# Substitutions in a nanobody modelled against a Bacillota replicase

The target is a replicase from Bacillota, possibly a single domain of it.

Target sequence: MGMDIYVGARGSGKTATLIKKSAETGAYILVATKFQAHAVYKQAKEMEYDIPFPLTVSEFFTRDKYFDNSYMKDHGLLIDELRSVLDIAFCGIPIHGATLNLDSLTDIKYLNPDERVSAVDESEQE

Starting nanobody, numbered sequentially along the chain: QVQLVESGGGLVQAEGSLRLSCLVSGDIFSFQPMGWYRQAPGKQREFVARIYSDGELEYADSVRGRFTISKDNSKKTLYLQMGSLQPEDTAVYYCRLDAFGVYWGQGTQVTVSS

The two are predicted to dock like this:
């Protein structure tokens, strides 16, 4: 069982996709800041989905280690704005690159494929 | 390990008031968001109010101005002060804690008679 990766421009429905998945599975959405947690939760309410209130990176790593993690192990996690989460997790140290093993992924899903085509056209600029 | 016990429900006349309590077992009360939900017969469970760990409050539009959520950290108790109650507020009220898991109480019945 791999991890799904959703790729798309701002406004492409990435967060909405995670909200639907959170409502279906009970998985927590992990975000970088409390402001983002409130924003995601507000969006979920507008979409009429009930989700766990999202966790911040800081809350996740500072939680009492004696608390049972069985809920999160059973339901998993979803990460919104992966780069922002990584930036917080690594205290703002620049991240110059990363690799992903395709064997560990279920799929890479491109949202709004027209934007992907547009970006390719720009890189192929005449 | 984490348990939530609601109390304070009952029968009340319209325009009346009621105060619900939710006692939380464990040491996580002060640092985690908590809230109230309700479920009327034949309807889906709906959000009522939430208090965040930094003290920020959130209310459903249907209860804003009539209900007040609060907590007492020393008693590990979450409260819902309900005023100006109407028959449509009749429901089972549930306490909820989002603390690295999603925990629910067993519910307390509130019935508002006209």
């Amino acid at each position: 069982m791999g991890m799904d990766i959703y790729v798309g421009a701002r406004g492409s429905g990435k967060t909405a996709t995670l909200i639907k998945k959170s409502a279906e599975t009970g998985a927590y959405i992990l975000v970088a800041t409390k402001f983002q947690a409130h924003a995601v939760y507000k969006q979920a309410k507008e979409m009429e989905y009930d989700i766990p209130f999202p966790l911040t990176v800081s809350e996740f790593f500072t939680r009492d280690k004696y608390f049972d993690n069985s809920y999160m192990k059973d339901h998993g996690l979803l990460i919104d704005e992966l780069r922002s989460v990584l930036d917080i997790a690594f205290c703002g140290i620049p991240i110059h690159g990363a690799t992903l093993n395709l064997d560990s992924l279920t799929d890479i899903k491109y949202l709004n494929p027209d934007e992907r085509v547009s970006a390719v056209d720009e890189s192929e600029q005449e | 390990q984490v348990q939530l016990v609601e109390s304070g429900g009952g029968l009340v006349q319209a325009e009346g008031s009621l105060r619900l309590s939710c006692l939380v077992s464990g040491d996580i009360f002060s640092f985690q968001p908590m809230g109230w939900y309700r479920q009327a017969p034949g309807k889906q469970r709906e959000f009522v109010a939430r208090i965040y760990s930094d003290g920020e409050l959130e209310y459903a539009d249907s209860v804003r101005g009539r209900f007040t959520i609060s907590k007492d950290n020393s008693k590990k108790t979450l409260y819902l002060q309900m005023g100006s109650l109407q028959p449509e507020d009749t429901a089972v009220y549930y306490c909820r804690l989002d603390a690295f898991g999603v925990y629910w109480g067993q519910g307390t019945q509130v019935t508002v008679s006209s």

All structures and binding effects described here are computed predictions rather than measurements.

## 1. Gln32 to His, Ser53 to Glu and Glu58 to Asp

With Gln32 to His in CDR1, and Ser53 to Glu and Glu58 to Asp in CDR2, predicted binding improves. The starting nanobody has no reliable placement on the target. In the mutant, Glu53 lies against target Lys34, forms a salt bridge with it and hydrogen-bonds to target His38. Asp58 pairs with target Lys45, while His32 makes no consistent contact. Charge complementarity plausibly helps, although no substitution can be credited individually. All three are carried forward as the current lead.

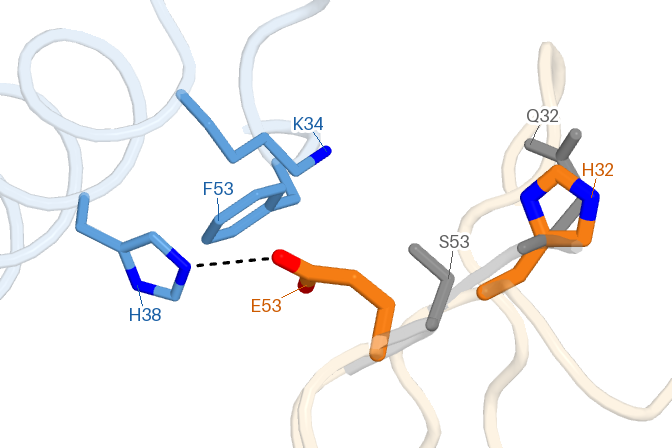
Ser53 to Glu and Gln32 to His, with old side chains in gray, new ones in orange, and target Lys34, His38 and Phe53 in blue. Throughout, dashed lines are the polar contacts of just the one model drawn; only those that persist from model to model count as bonds in the text.

## 2. Asp98 to Tyr

The Asp98 to Tyr mutant, set against the current lead, is predicted to be a far weaker binder. In CDR3, Asp98 rests against target Phe53 and hydrogen-bonds to its backbone, whereas the mutant has no dependable binding mode. A large ring probably cannot reproduce this short polar link, so aspartate stays.

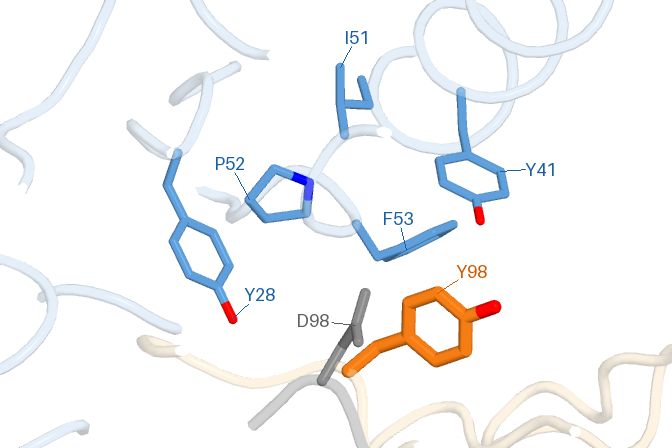
Asp98 to Tyr, overlaid on the lead's pose, with target Tyr28, Ile51, Pro52 and Phe53.

## 3. Pro33 to Trp

Pro33 to Trp is evaluated next, and the result is a much looser predicted binder than the current lead. Pro33, in CDR1, sits against the ring of target Phe53. Tryptophan could in principle stack there, but the modelled placement becomes uncertain, perhaps because the indole is too bulky. It is not adopted.

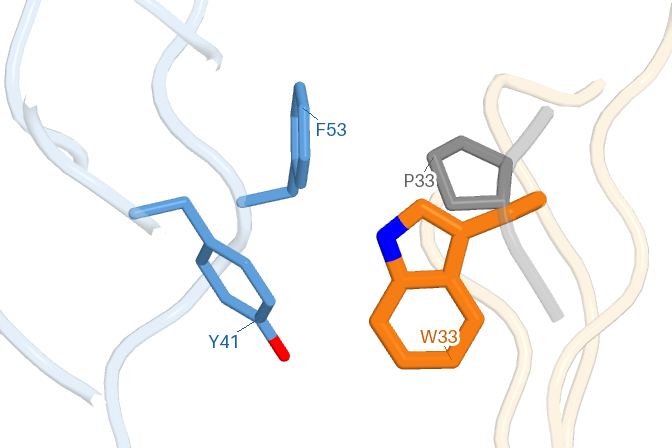
Pro33 to Trp beside target Tyr41 and Phe53.

## 4. Tyr52 to Ser

Where Tyr52 is changed to Ser, predicted affinity is roughly preserved. This CDR2 tyrosine lies against target His38 and Phe53, whereas serine only grazes His38. Binder Arg50 now reaches target Phe53, which may compensate. Binder Glu53 also loses its hydrogen bond to His38 and comes near the like charge of target Glu59. The tyrosine ring appears dispensable, but the lead is unchanged.

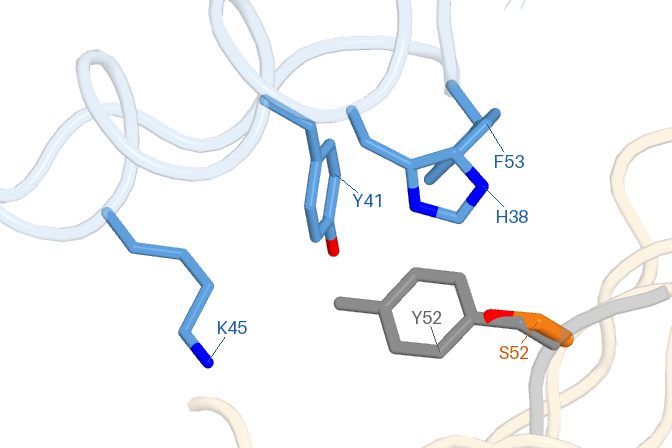
Tyr52 to Ser with target His38, Tyr41, Lys45 and Phe53.

## 5. Asp98 to Phe

With Asp98 to Phe, predicted binding weakens sharply, and no well-defined complex remains. Phenylalanine has no side-chain group able to take over the aspartate's hydrogen bond to the backbone of target Phe53. Since tyrosine behaves alike, an aromatic ring seems unsuitable with or without a hydroxyl. Asp98 is retained.

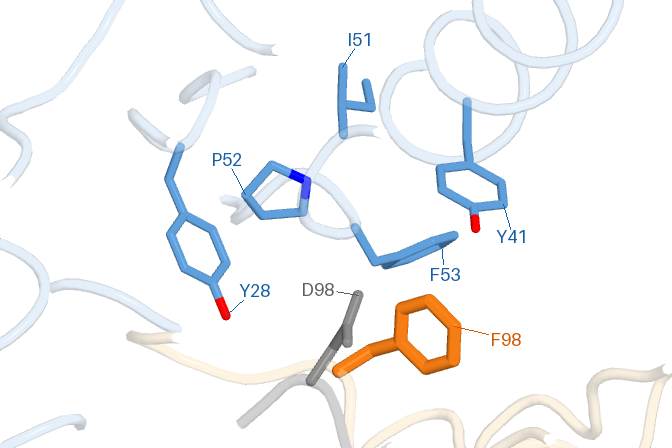
Asp98 to Phe, superimposed on the lead's pose, with target Tyr28, Ile51, Pro52 and Phe53.

## 6. Val102 to Ile

The Val102 to Ile mutant is a much weaker predicted binder than the current lead. Val102, in CDR3, nestles against target Pro52 and Tyr71, yet one extra methylene leaves the placement unresolved. A tight fit is possible, but the contacts do not explain so large an effect. Valine stays.

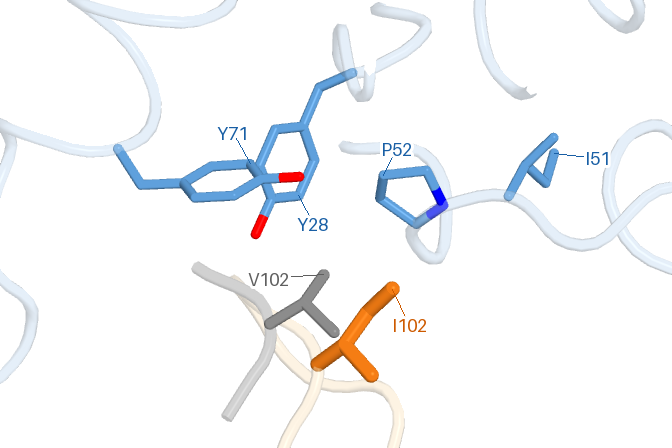
Val102 to Ile among target Tyr28, Ile51, Pro52 and Tyr71.

## 7. Phe100 to Thr

The substitution under test is Phe100 to Thr, and the resulting nanobody is predicted to bind far more loosely than the lead. In CDR3, Phe100 contacts target Leu55, Glu59, Arg63, Phe67 and Met72, while its backbone hydrogen-bonds to target Tyr28. The mutant cannot be placed reliably. Small, polar threonine presumably leaves this largely hydrophobic site unfilled, and it is discarded.

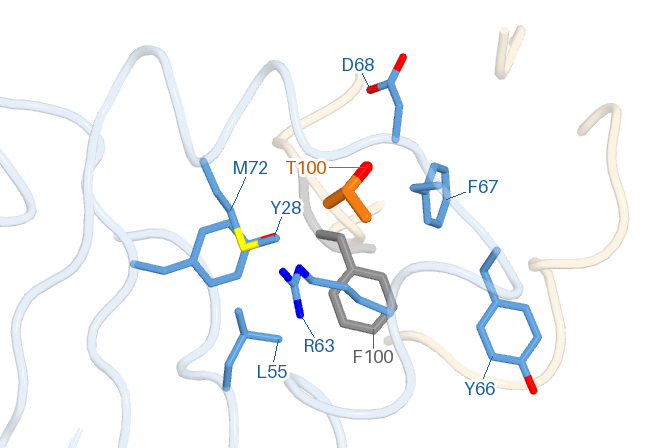
Phe100 to Thr, laid onto the lead's pose, with target Tyr28, Leu55, Arg63, Phe67 and Met72.

## 8. Pro33 to Arg

Where Pro33 becomes Arg, predicted affinity falls steeply. The proline's contact with target Phe53 gives way to an uncertain binding mode. Arginine can pair with aromatic rings, but its length and charge may be hard to accommodate at this nonpolar contact. The lead keeps proline.

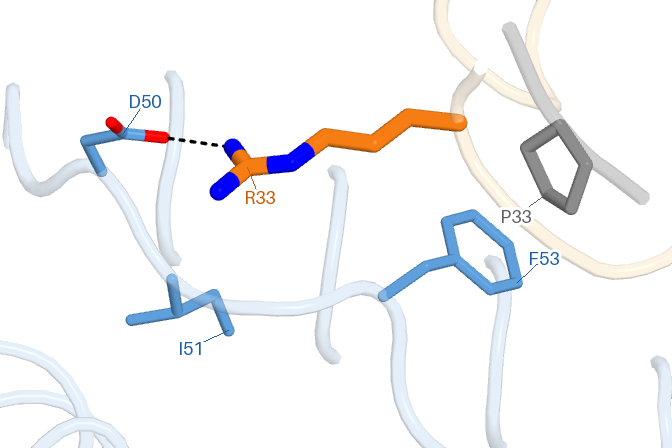
Pro33 to Arg with target Asp50, Ile51 and Phe53.

## 9. Ala99 to Lys

With Ala99 to Lys, predicted binding weakens, though less severely than with Pro33 to Arg. This CDR3 alanine lies against target Phe67, and the mutant again lacks a dependable placement. A methyl group probably suits the aromatic surface better than a long, charged chain, so alanine remains.

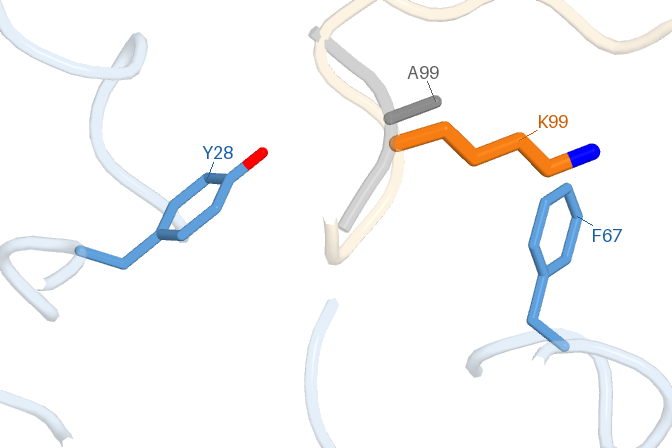
Ala99 to Lys near target Tyr28 and Phe67.

## 10. Asp54 to Glu

The Asp54 to Glu mutant, compared with the current lead, is predicted to be an approximately equivalent binder. Asp54, in CDR2, only brushes target His38, while the longer glutamate reaches target Lys34. Meanwhile, binder Glu53 loses its hydrogen bond to His38 and approaches the negative charge of target Glu59. Gain and loss may cancel, and the substitution is not kept.

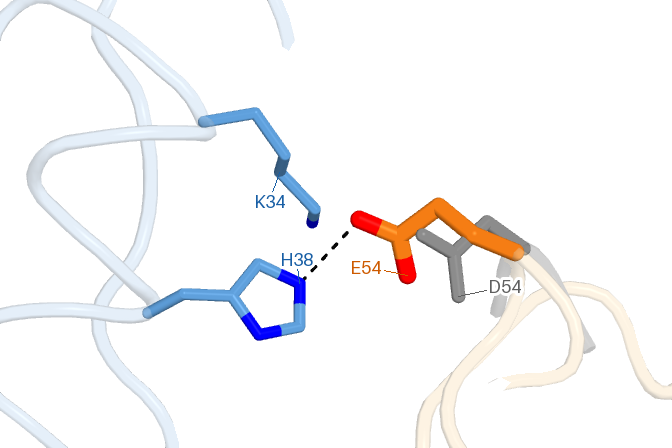
Asp54 to Glu beside target Lys34 and His38.

## 11. Asp58 to Asn

Here Asp58 to Asn is evaluated, giving a much looser predicted binder than the lead. Asp58 forms a salt bridge with target Lys45, whereas the mutant has no settled position on the target. Asparagine keeps nearly the same shape but removes the charge, suggesting that the ion pair itself matters. Aspartate is retained.

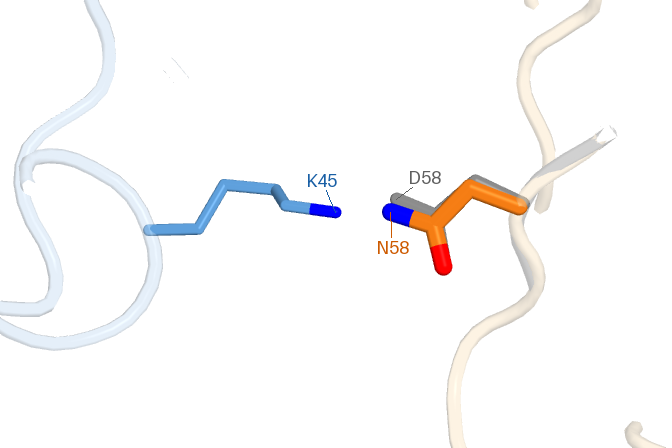
Asp58 to Asn, overlaid on the lead's pose, with target Lys45.

## 12. Pro33 to Leu, Asp98 to Met and Gly101 to Ser

Where Pro33 to Leu, Asp98 to Met and Gly101 to Ser are combined, predicted affinity drops heavily, leaving no reliable complex. In the lead, Pro33 and Asp98 both contact target Phe53, and the backbone of CDR3 Gly101 hydrogen-bonds to target Tyr28. Losing the aspartate's hydrogen bond could suffice, given mutants 2 and 5, but the effects cannot be separated. The set is rejected.

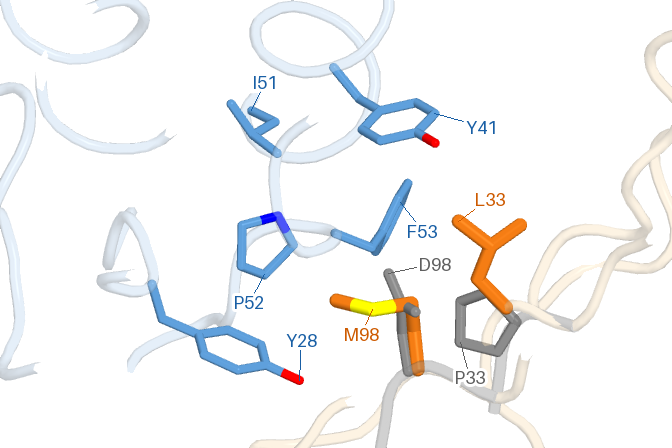
Asp98 to Met and Pro33 to Leu, laid onto the lead's pose, with target Tyr41, Pro52 and Phe53.

## 13. Gly101 to Leu

With Gly101 to Leu, predicted binding weakens greatly and the placement becomes doubtful. Leucine still has the backbone groups with which glycine bonds to target Tyr28. Its side chain, however, may crowd the target or disfavor a loop conformation that glycine adopts easily. Glycine stays.

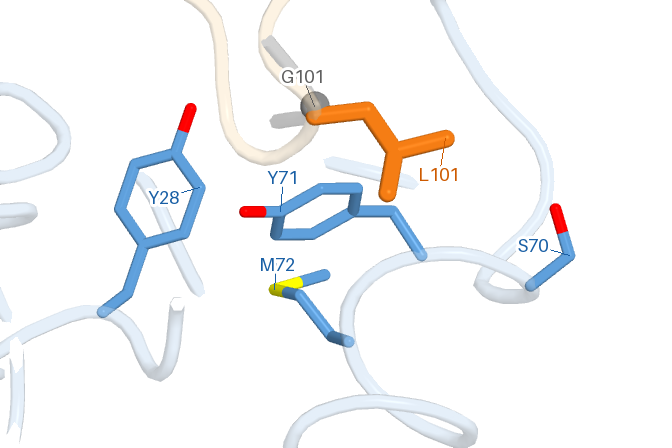
Gly101 to Leu, superimposed on the lead's pose, with target Tyr28, Ser70, Tyr71 and Met72.

## 14. Pro33 to Leu

The Pro33 to Leu mutant, set against the current lead, is predicted to be a far stronger binder. Proline contacts target Phe53 alone, whereas leucine also reaches target Tyr41. Binder His32 now lies against target Phe53 and hydrogen-bonds to target Glu59, and binder Tyr52 gains a hydrogen bond to target Lys45. Binder Glu53 gives up its packing against target Lys34 and its hydrogen bond to target His38.

A medium-sized aliphatic chain seems to fit both aromatic rings, without the bulk of tryptophan or the charge of arginine. The loss in mutant 12 therefore probably arises from its CDR3 substitutions. Leu33 joins the lead.

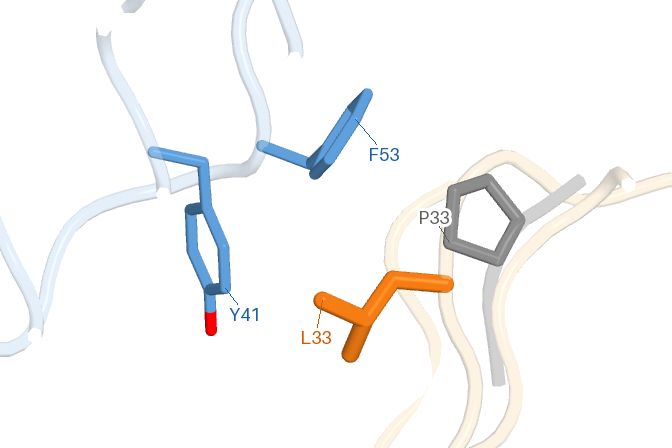
Pro33 to Leu with target Tyr41 and Phe53.

## 15. Gly26 to Ala, Leu33 to Ile and Asp98 to Gly

Gly26 to Ala, Leu33 to Ile and Asp98 to Gly are evaluated together, yielding a far looser predicted binder than the current lead. Its binding mode is unresolved. Gly26, in CDR1, only skims target Tyr66, while Leu33 and Asp98 both engage target Phe53. Isoleucine branches closer to the backbone than leucine, and glycine removes the carboxylate, so either could be responsible. None of the three is tested alone, and none is kept.

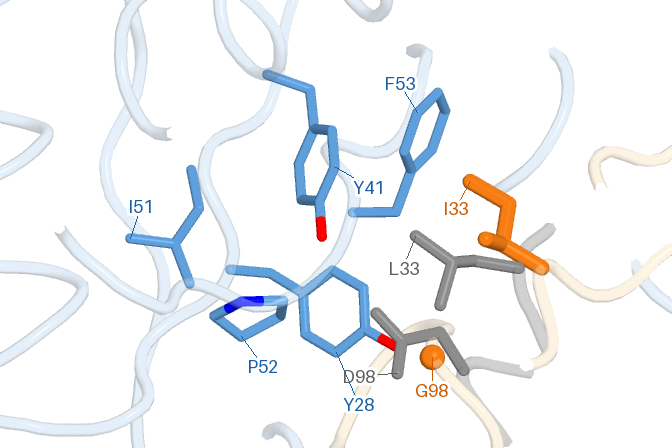
Leu33 to Ile and Asp98 to Gly, overlaid on the lead's pose, with target Tyr41, Pro52 and Phe53.

## 16. Gly26 to Glu, Ile28 to Leu and Asp98 to Phe

Where Gly26 to Glu, Ile28 to Leu and Asp98 to Phe are made, predicted affinity falls markedly, with no trustworthy placement. In the lead, Gly26 grazes target Tyr66, and CDR1 Ile28 rests against target Asp64, Tyr66 and Phe67. Asp98 to Phe alone causes a large loss in mutant 5, so this result says little about the CDR1 changes. The lead stands.

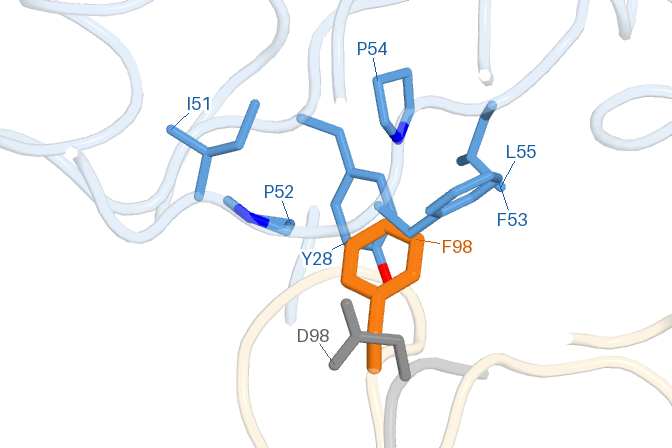
Asp98 to Phe, laid onto the lead's pose, with target Tyr28, Pro52, Phe53 and Leu55.

## 17. Tyr52 to Ile

With Tyr52 to Ile, predicted binding improves. The tyrosine contacts target His38, Tyr41 and Phe53 and hydrogen-bonds to target Lys45, while isoleucine keeps only the Tyr41 and Phe53 contacts. Binder Glu53 regains its packing against target Lys34 and its hydrogen bond to His38. Framework Tyr37 now meets target Asp50, although binder Asp98 no longer rests against target Phe53.

A compact hydrophobic residue may preserve the useful packing while letting its neighbors settle. Serine, tested in an earlier lead, offers little such packing and brings no gain. Ile52 is carried forward.

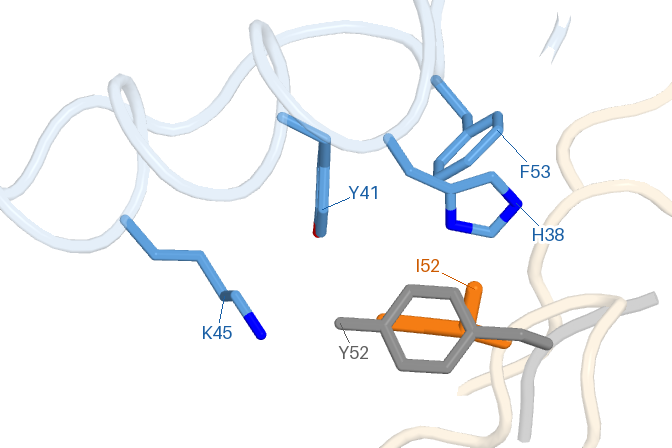
Tyr52 to Ile with target His38, Tyr41, Lys45 and Phe53.

## 18. Ile28 to Asn, Arg96 to Gly and Asp98 to Val

The mutant combining Ile28 to Asn, Arg96 to Gly and Asp98 to Val is a much weaker predicted binder than the current lead, and cannot be positioned with confidence. Binder Ile28 now only brushes target Tyr66 and Phe67. In CDR3, Arg96 forms a salt bridge with target Asp50 and hydrogen-bonds to the backbone of target Ile51, while Asp98 bonds to that of target Phe53. Removing both polar side chains is a plausible cause, though their shares are unknown. The set is discarded.

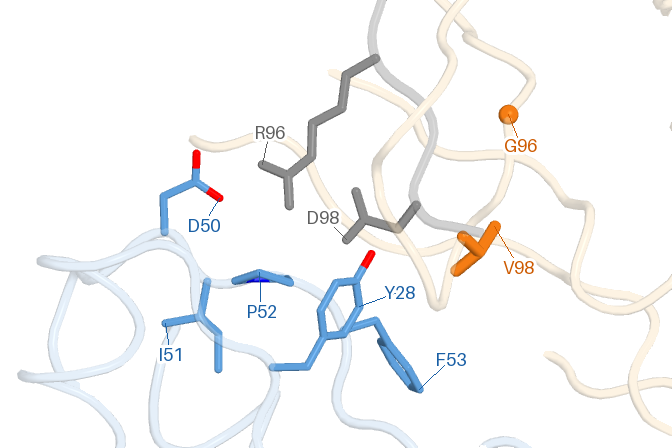
Asp98 to Val and Arg96 to Gly with target Asp50, Ile51, Pro52 and Phe53.

## 19. His32 to Gly

The substitution evaluated is His32 to Gly, and the product is predicted to bind far more loosely than the lead. His32 lies against target Phe53 and Glu59 and hydrogen-bonds to the latter, whereas the mutant has no clear binding mode. Glycine removes the side chain and may also loosen CDR1. Histidine is retained.

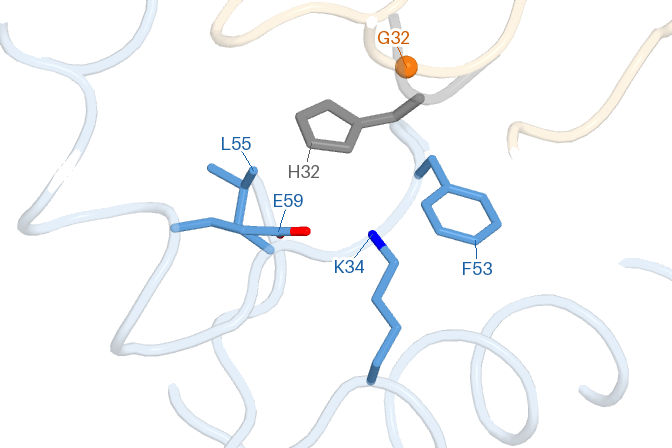
His32 to Gly with target Lys34, Phe53, Leu55 and Glu59.

## The resulting design and the target's preferences

The best design overall is mutant 17, which differs from the start at His32, Leu33, Ile52, Glu53 and Asp58. Its interface is modelled with confidence, and its predicted binding is far better than that of the starting nanobody.

Final sequence: QVQLVESGGGLVQAEGSLRLSCLVSGDIFSFHLMGWYRQAPGKQREFVARIIEDGELDYADSVRGRFTISKDNSKKTLYLQMGSLQPEDTAVYYCRLDAFGVYWGQGTQVTVSS

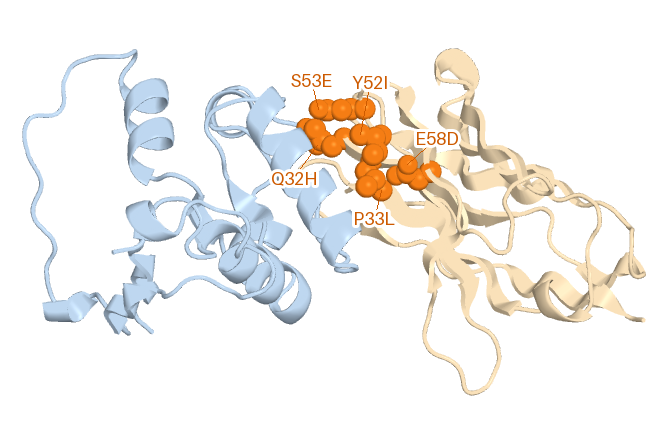
The final complex, with the target in pale blue, the binder in pale orange and side chains that differ from the start as orange spheres.

The predictions favor medium-sized aliphatic residues, binder Leu33 and Ile52, against target Tyr41 and Phe53, with binder His32 bridging target Phe53 and Glu59. They also favor acidic CDR2 residues facing the target's lysines: Glu53 at Lys34, and Glu56 and Asp58 at Lys45. Of these, only the charge of Asp58 is tested in isolation. Binder position 54 accepts either acid.

CDR3 appears the least tolerant region. The predictions favor Asp98 at the backbone of target Phe53, small Ala99 against target Phe67, and aromatic Phe100 against target Leu55 and Phe67. Gly101 belongs beside target Tyr28, and Val102 against target Pro52 and Tyr71. Binder Arg96 pairs with target Asp50, although its individual contribution is untested.

On this computed evidence, a binder should avoid very bulky or positively charged residues at position 33, glycine at 32, loss of charge at 58, aromatic replacements for Asp98, a small polar residue at 100, and larger side chains at 99, 101 and 102.